Interviewer: The binder covers a patch made mostly of loops on a flavodoxin family protein from Actinomycetota.

The target sequence is: MRVLILYETRRGFTLTVARAIRDELQRRGILATTAPLRSVDDGTVVAADALIVGTWVKGAIVAGVGPALGVQEGIARLPSLEGKRAAVFCTCDVAPRNTLDVLAVWLRRRGAEVTVGETFKRRKSLRQVPRFVDVVLEAFARAQANA

The starting minibinder is: NNIVELGRSSYEVELEGGYKAKVYVHKYIDLRSGEYVVEAHVVYPDNPEVEEDIEDFVEQIKDDIEDNGMEYEEERYMEDGKRVIYFRAFKKLQ

Computed backbone of the complex, before any changes:
Amino acid sequence: MRVLILYETRRGFTLTVARAIRDELQRRGILATTAPLRSVDDGTVVAADALIVGTWVKGAIVAGVGPALGVQEGIARLPSLEGKRAAVFCTCDVAPRNTLDVLAVWLRRRGAEVTVGETFKRRKSLRQVPRFVDVVLEAFARAQANA
Amino acid sequence: NNIVELGRSSYEVELEGGYKAKVYVHKYIDLRSGEYVVEAHVVYPDNPEVEEDIEDFVEQIKDDIEDNGMEYEEERYMEDGKRVIYFRAFKKLQ
């Protein structure tokens, strides 16, 4: 199984989480790579069996809380995600609100089977990574079995 | 009279220990100054357990203000046994 981790980062924290997820998958013998959502080529996306898509959370009082600017467009320009399993994550200081749900909706519109999501708070997130990977792999195995 | 009302909203933020902050937002155009204004009140328990989360949330607010090219004022006070952080973000309309 080849897992592609797509991210949108503001100051590097989302990338740090994406790399921690990649490293944990690789430690478990799973082929995993990271790429920026905005610049990933179609061939890399087509070759992946599963996606993990992560964004920082924009907004609080001025902008509505949600996925970073450009993420919707980045997902919309991807090739079809039919037949791909997906998981989502977001990174925030405190208030993620419905960011994961919005992100999942956009991926499902491209045809992905979005199974699980997780919020990573800046001060606490890396301790969550092994548990998140456990949940993701279990969900991906169930989705594969049902296909 | 001197403002164009753009809306009021509120939401809750989950804090450490099961506590919550309430965020009240008021948006308008100030016709005298020609500014877009966003005011917010973050109301939270006077409890040291939540202070780190509150400072992290203040950073999220400041990032949001900065990302939208706005200036701001910040005030902190107590009201009815709860802590309040008030923001007034603003920028000139073009």
């Amino acid at each position: 199984m080849r897992v592609l981790i797509l991210y949108e980062t503001r100051r590097g924290f989302t990338l740090t989480v994406a790399r921690a997820i990649r490293d944990e998958l690789q430690r478990r013998g799973i082929l995993a790579t990271t790429a920026p959502l905005r610049s990933v080529d179609d061939g890399t996306v087509v070759a992946a069996d599963a996606l993990i898509v992560g964004t920082w959370v924009k907004g609080a009082i001025v902008a509505g809380v949600g996925p970073a600017l450009g993420v919707q467009e980045g997902i919309a320009r991807l090739p079809s995600l039919e037949g791909k399993r997906a998981a989502v994550f977001c990174t925030c200081d405190v208030a993620p609100r419905n960011t994961l749900d919005v992100l999942a909706v956009w991926l499902r519109r491209r045809g992905a089977e979005v199974t699980v999501g997780e919020t990573f708070k800046r001060r606490k997130s890396l301790r969550q990574v092994p548990r998140f990977v456990d949940v993701v792999l279990e969900a991906f195995a169930r989705a594969q079995a049902n296909a | 009279n001197n403002i164009v009302e753009l809306g009021r909203s509120s939401y809750e933020v989950e804090l450490e220990g099961g506590y919550k902050a309430k965020v009240y937002v008021h948006k308008y155009i100030d016709l005298r100054s020609g500014e877009y204004v966003v005011e917010a009140h973050v109301v939270y328990p006077d409890n040291p357990e939540v202070e780190e989360d509150i400072e992290d949330f203040v950073e999220q607010i400041k990032d949001d203000i900065e990302d939208n090219g706005m200036e701001y004022e910040e005030e902190r006070y107590m009201e009815d046994g709860k802590r309040v952080i008030y923001f007034r973000a603003f920028k000139k309309l073009q």

What is that surface like?

Designer: The target offers a greasy loop from G59 to A63, with exposed backbone, beside V94 and A95. Around these lie its charged R10, R11, D93, R122 and R123. The binder meets them with its first helix and one face of its sheet. All structures and outcomes here are computed predictions, not laboratory measurements.

Interviewer: What do the binder substitutions G34R, I61V and F87Y do together?

Designer: They are predicted to boost binding, and this mutant becomes the running best. On the helix, the smaller V61 still touches target A60 and I61. In the sheet, Y87 rests against target I61, which F87 only grazed, while R34 makes no lasting contact. Binder F57 also gains target A60, and binder D53 gains V94. The fit may be snugger, but no single substitution can take the credit.

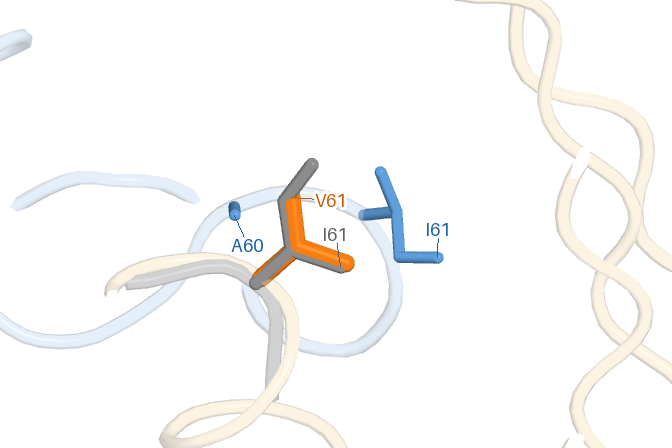
Binder I61V beside target A60 and I61, with the old side chain gray, the new one orange and target residues blue. Dashes in these pictures mark polar contacts in a single prediction; a bond that most other predictions lack is treated as absent in the text.

Interviewer: What about F57M, D64W and M70W?

Designer: The predicted effect is strongly negative. The mutant has no reliable placement on the target. Binder D64 had hydrogen bonded to the target backbone from A60 to A63, which a bulky tryptophan is unlikely to reproduce. Binder F57 had covered target A60, V94 and A95, and binder M70 had touched V62, so several supports change at once.

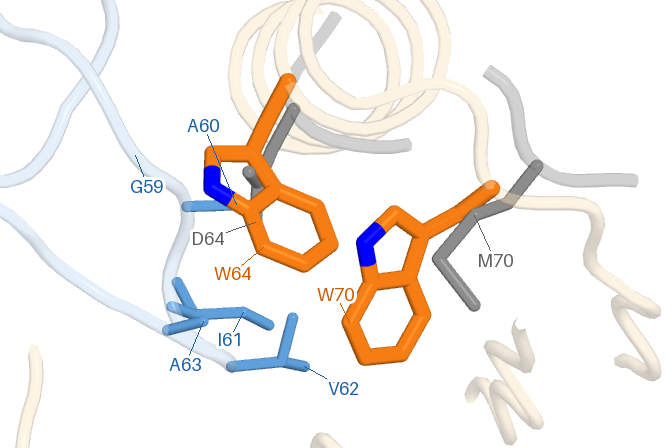
Binder D64W and M70W with target G59 through A63.

Interviewer: And V13A with E66L and N68F?

Designer: The modelled interaction gets much weaker, and the docking becomes uncertain. Alanine shortens the binder's strand contact with target V94 and A95, leucine cannot keep E66's salt bridge to target R11, and phenylalanine adds bulk where N68 met target V62. Any of these could be responsible.

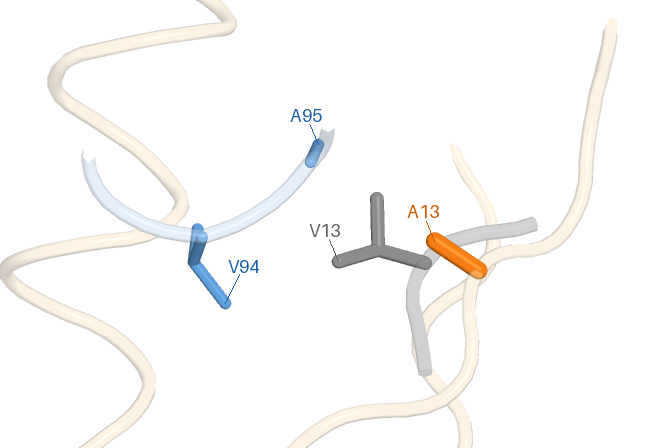
Binder V13A near target V94 and A95, with the mutant laid onto the earlier design's pose.

Interviewer: How do Y11R, E52R and I65T fare?

Designer: They are predicted to diminish binding. Binder R11 keeps the hydrogen bond to target A60, but puts a positive charge near target R97, where the tyrosine ring used to lie. On the helix, T65 gives up isoleucine's contact with target I61. Those costs plausibly outweigh the contact binder R52 makes with target R123.

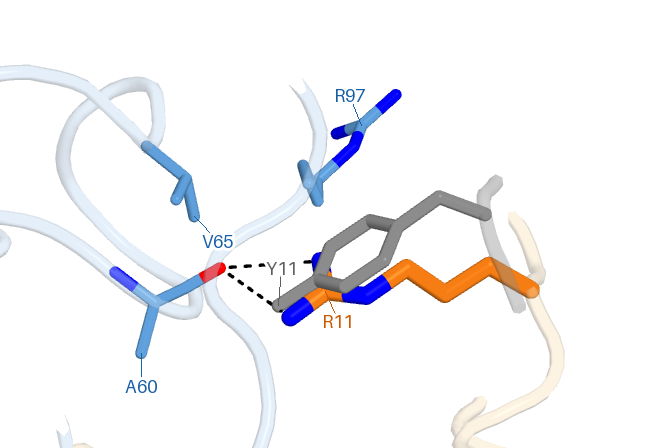
Binder Y11R with target A60, V65 and R97.

Interviewer: What happens with E14D, K27E and N68K?

Designer: Here the predicted effect is negative, and large. Binder K27 had hydrogen bonded to the backbone of target V62; glutamate cannot donate that bond and only brushes target A63. Binder K68 still touches target V62, and D14 remains marginal. The lost bond is a likely contributor, though binder D53, D56 and D63 also shed contacts.

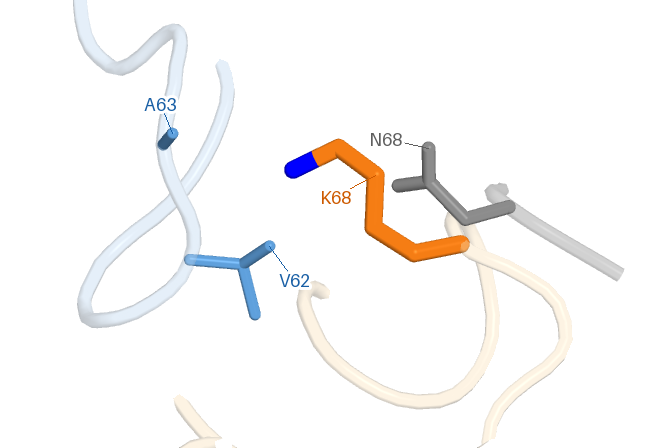
Binder N68K beside target V62 and A63.

Interviewer: Where do Y11F, Q60M and D67E lead?

Designer: To a weaker modelled interaction. Without its hydroxyl, binder F11 stays against target R97 but loses the bond to A60. Binder M60 touches target V94 in place of glutamine's bonds to the G59 and A95 backbone. Since binder E67 keeps the salt bridge to target R10, the missing hydrogen bonds look the likelier cause.

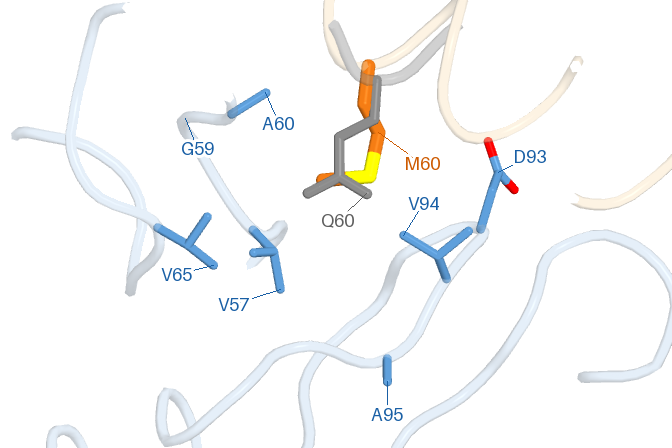
Binder Q60M among target residues including G59, V94 and A95.

Interviewer: What comes of D56L, E79K and K91R?

Designer: The predicted effect is positive, making this the running best. Binder L56 lies against target D93 and R123 without aspartate's salt bridge, while binder E59 gains one with target R122. Removing an acid near target D93 might help. Binder K79 and R91 have no steady contacts, so the interface doesn't reveal their share.

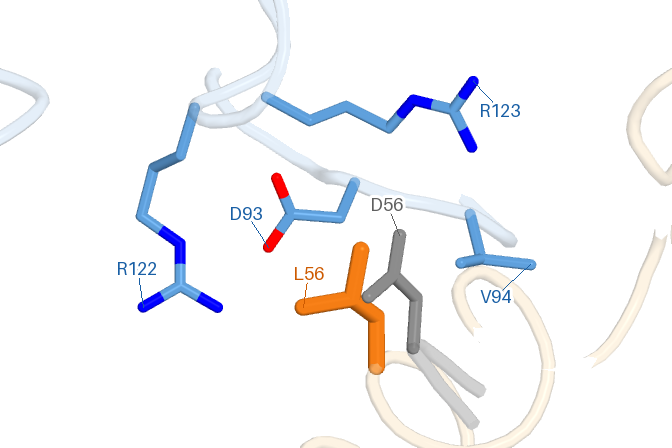
Binder D56L with target D93, V94, R122 and R123.

Interviewer: And V25I, L56D and E59H on that background?

Designer: The modelled interaction gets stronger, and all three carry forward. Binder H59 hydrogen bonds to target D93, where glutamate had faced a like charge, although the bridge to R122 goes. The restored binder D56 recovers its bridge to target R123 and touches V94. In the sheet, I25 keeps the contact with target I61. Perhaps aspartate suits position 56 better once its neighbour is no longer acidic.

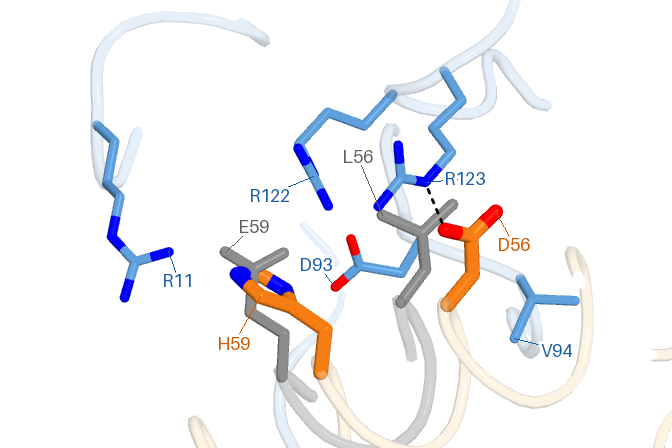
Binder L56D and E59H near target D93, V94, R122 and R123.

Interviewer: What do K22E, E75K and K79E do?

Designer: Predicted binding is essentially unchanged, so the running best stands. These binder strand positions make no lasting target contact before or after, which probably explains why their charges can be reversed.

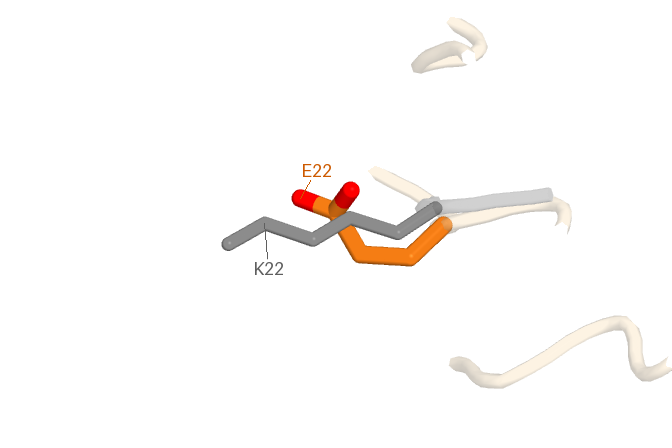
Binder K22E, with no target residue close enough to draw.

Interviewer: How about Y11F, Q60K and D64L?

Designer: That combination is predicted to diminish binding sharply, and no dependable pose emerges. All three original binder side chains bonded to target backbone: Y11 to A60, Q60 to G59 and A95, and D64 to the run from A60 to A63. Losing them together probably removes what positions the binder.

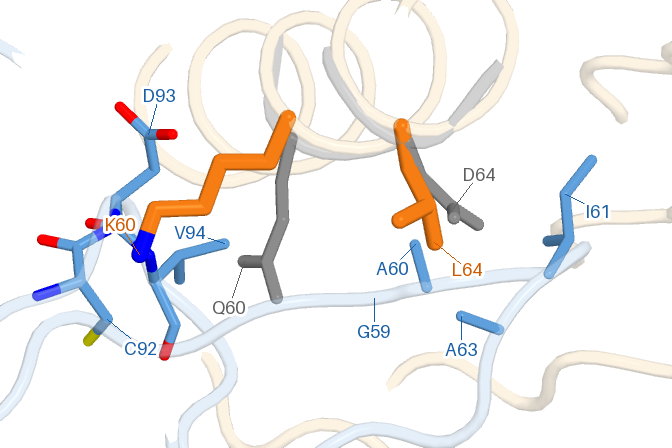
Binder Q60K and D64L near target G59, A60, I61 and V94, with the mutant laid onto the earlier design's pose.

Interviewer: What is the outcome for H59E, Q60M and M70F?

Designer: The predicted effect is negative. Binder E59 regains target R122, but trades a hydrogen bond to D93 for repulsion. Binder M60 touches target C92 and A95 without glutamine's backbone bonds, and F70 keeps the contact with target V62. Both mutants with M60 suggest that greasy contact is a poor replacement for those bonds.

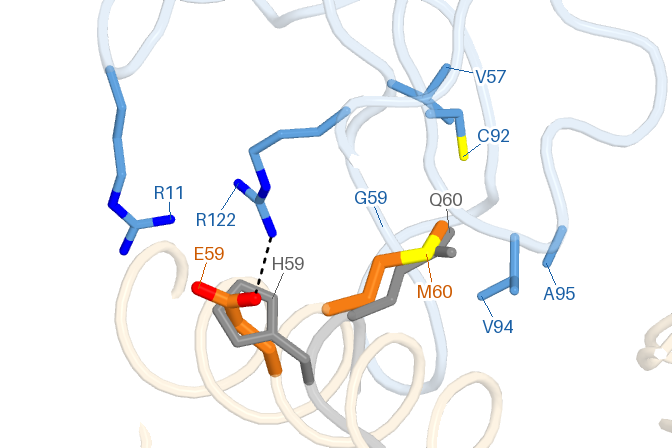
Binder Q60M and H59E near target G59, C92, A95 and R122.

Interviewer: And V23L, V38N and D53A?

Designer: The modelled interaction weakens. Binder N38 gains a bond to the backbone of target I61, but loses valine's nonpolar contact with that residue. Binder A53 hardly reaches target V94, which D53 lay against, and L23 stays peripheral. A new hydrogen bond apparently need not repay lost packing.

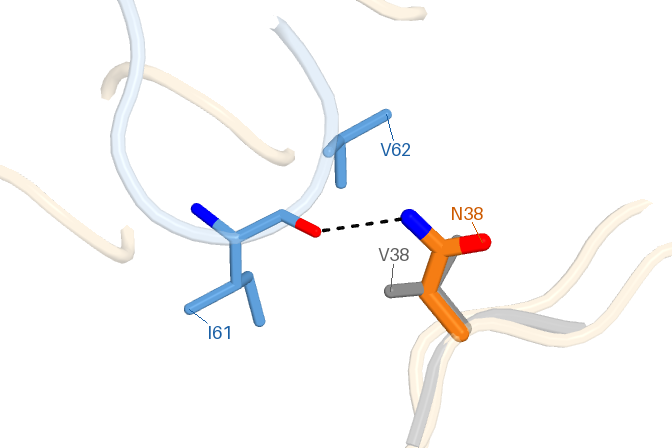
Binder V38N beside target I61 and V62.

Interviewer: What follows from D56W, D63E and D67W?

Designer: They are predicted to diminish binding. Binder W56 lies against target D93, R122 and R123, and W67 against target R10, but each forfeits a salt bridge. Binder E63 keeps its bridges to target R10 and R11. Binder H59 also loses packing against target D93, so bulk may matter as well as charge, especially since leucine was tolerated at 56.

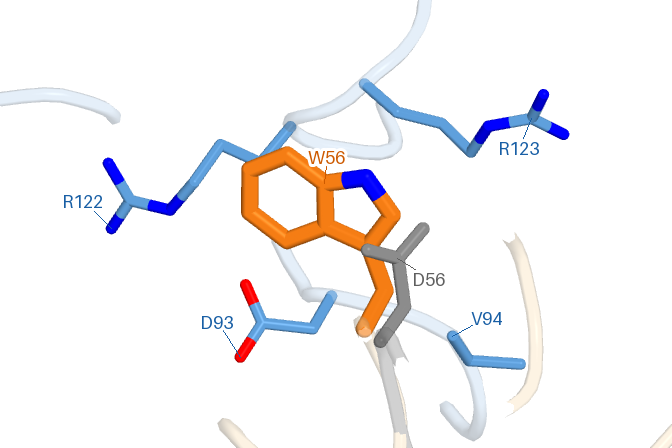
Binder D56W with target D93, V94, R122 and R123.

Interviewer: What about E14Q, H59E and D64N?

Designer: The modelled interaction becomes far weaker. Binder N64 keeps most of aspartate's contacts, but loses the charge and the bond to target A63. Binder E59 again faces target D93 while bridging to R122 and R123, and Q14 is marginal. The other H59E mutant suffers less, hinting that the loop's backbone amides prefer a carboxylate at 64, though that substitution isn't isolated.

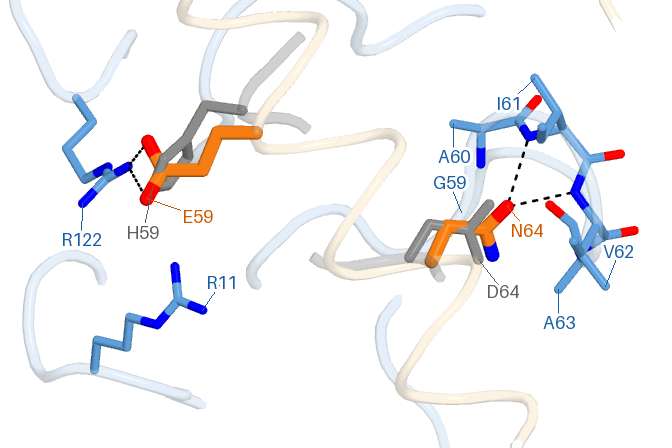
Binder D64N and H59E near target G59 through A63, R11 and R122.

Interviewer: How do Y11S, D56R and V61W turn out?

Designer: Their predicted effect is heavily negative. Binder S11 no longer reaches target A60 or R97. Binder R56 loses the bridge to target R123 and sits near the like-charged R122. Binder W61 keeps target I61 but loses A60. Binder V13 also leaves target V94 and A95, suggesting that the bulky ring shifts the fit.

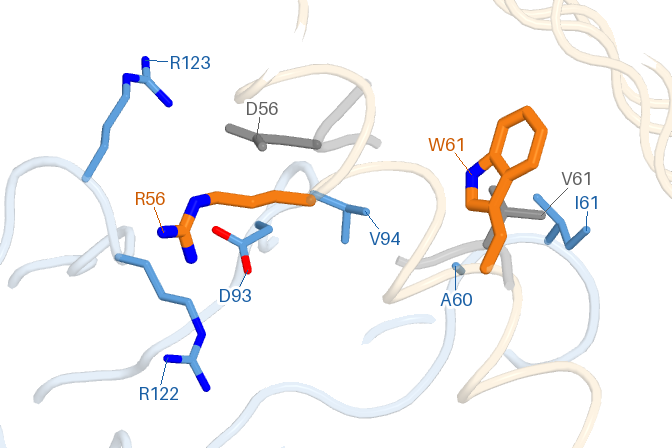
Binder D56R and V61W near target A60, I61, D93, R122 and R123.

Interviewer: And H59V, D63Y and D64Y?

Designer: They are predicted to diminish binding greatly, leaving no credible docked arrangement. Valine cannot hydrogen bond to target D93. The tyrosines remove the binder acids that paired with target R10 and R11 and gripped the loop backbone, and they may crowd the site too.

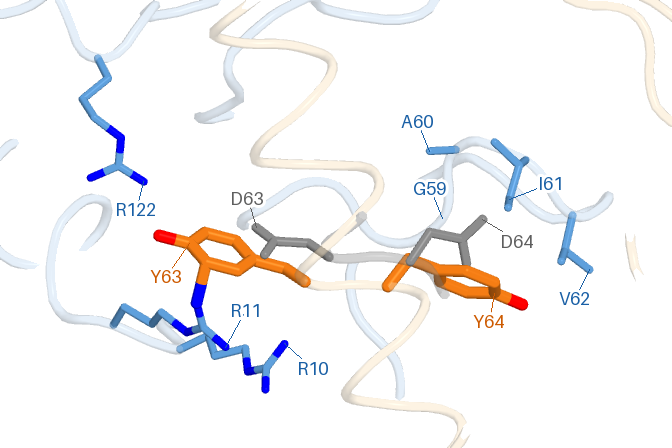
Binder D64Y and D63Y near target R10, R11 and G59 through V62.

Interviewer: What happens with E14D, F57V and D63T?

Designer: The modelled interaction gets weaker. Binder V57 touches only target V94, where phenylalanine also spanned A60 and A95. Binder T63 stays against target R10 but loses both salt bridges, and D14 changes little. Escaping the like charge of target D93 seems insufficient compensation.

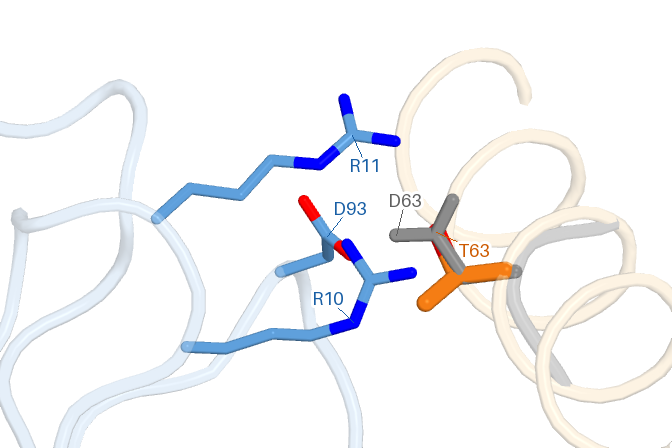
Binder D63T with target R10, R11 and D93.

Interviewer: What do I25E, Q60L and V61M do?

Designer: The predicted effect is markedly negative. Binder E25 puts a charge against the greasy target I61. Binder L60 touches target A60 but cannot make glutamine's backbone bonds. Binder M61, Y11 and F57 all lose target A60, which suggests that the centre of the interface is disturbed.

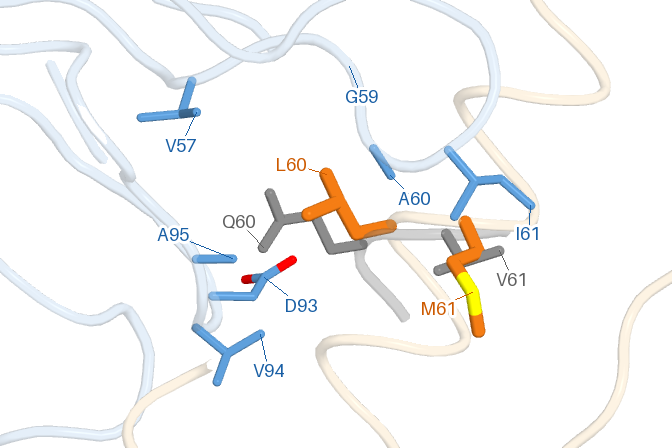
Binder Q60L and V61M near target G59, A60, I61, V94 and A95.

Interviewer: Which design comes out best overall?

Designer: The one carrying V25I, G34R, E59H, I61V, E79K, F87Y and K91R. Its modelled interaction is much stronger than the starting design's, and its interface is confidently predicted.

Its sequence is: NNIVELGRSSYEVELEGGYKAKVYIHKYIDLRSREYVVEAHVVYPDNPEVEEDIEDFVHQVKDDIEDNGMEYEEERYMKDGKRVIYYRAFRKLQ

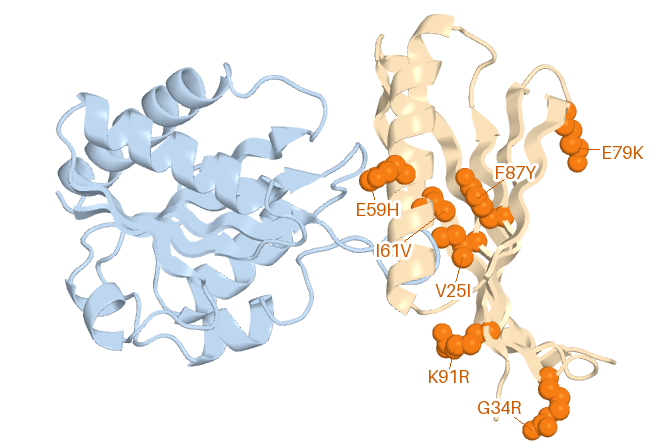
The whole final complex, with the target pale blue, the binder pale orange and side chains that differ from the start as orange spheres.

Interviewer: So what does this target want from a binder?

Designer: The predictions favor polar side chains that bond to its exposed backbone: binder D64, Q60, Y11 and K27. Around target A60, I61 and V62, they favor compact nonpolar residues at binder 25, 38, 61 and 65, with Y87 alongside. Binder F57 and V13 cover target V94 and A95. At the rim, they favor binder acids at 63 and 67 for target R10 and R11, histidine at 59 for target D93, and aspartate at 56 for target R123, although leucine can serve there.

They argue against replacing backbone bonds with greasy contacts, adding bulk at binder 61 or 64, placing polar groups against target I61, and pointing arginines at the target's own. Because the substitutions come in groups, these patterns are firmer than the verdict on any one residue.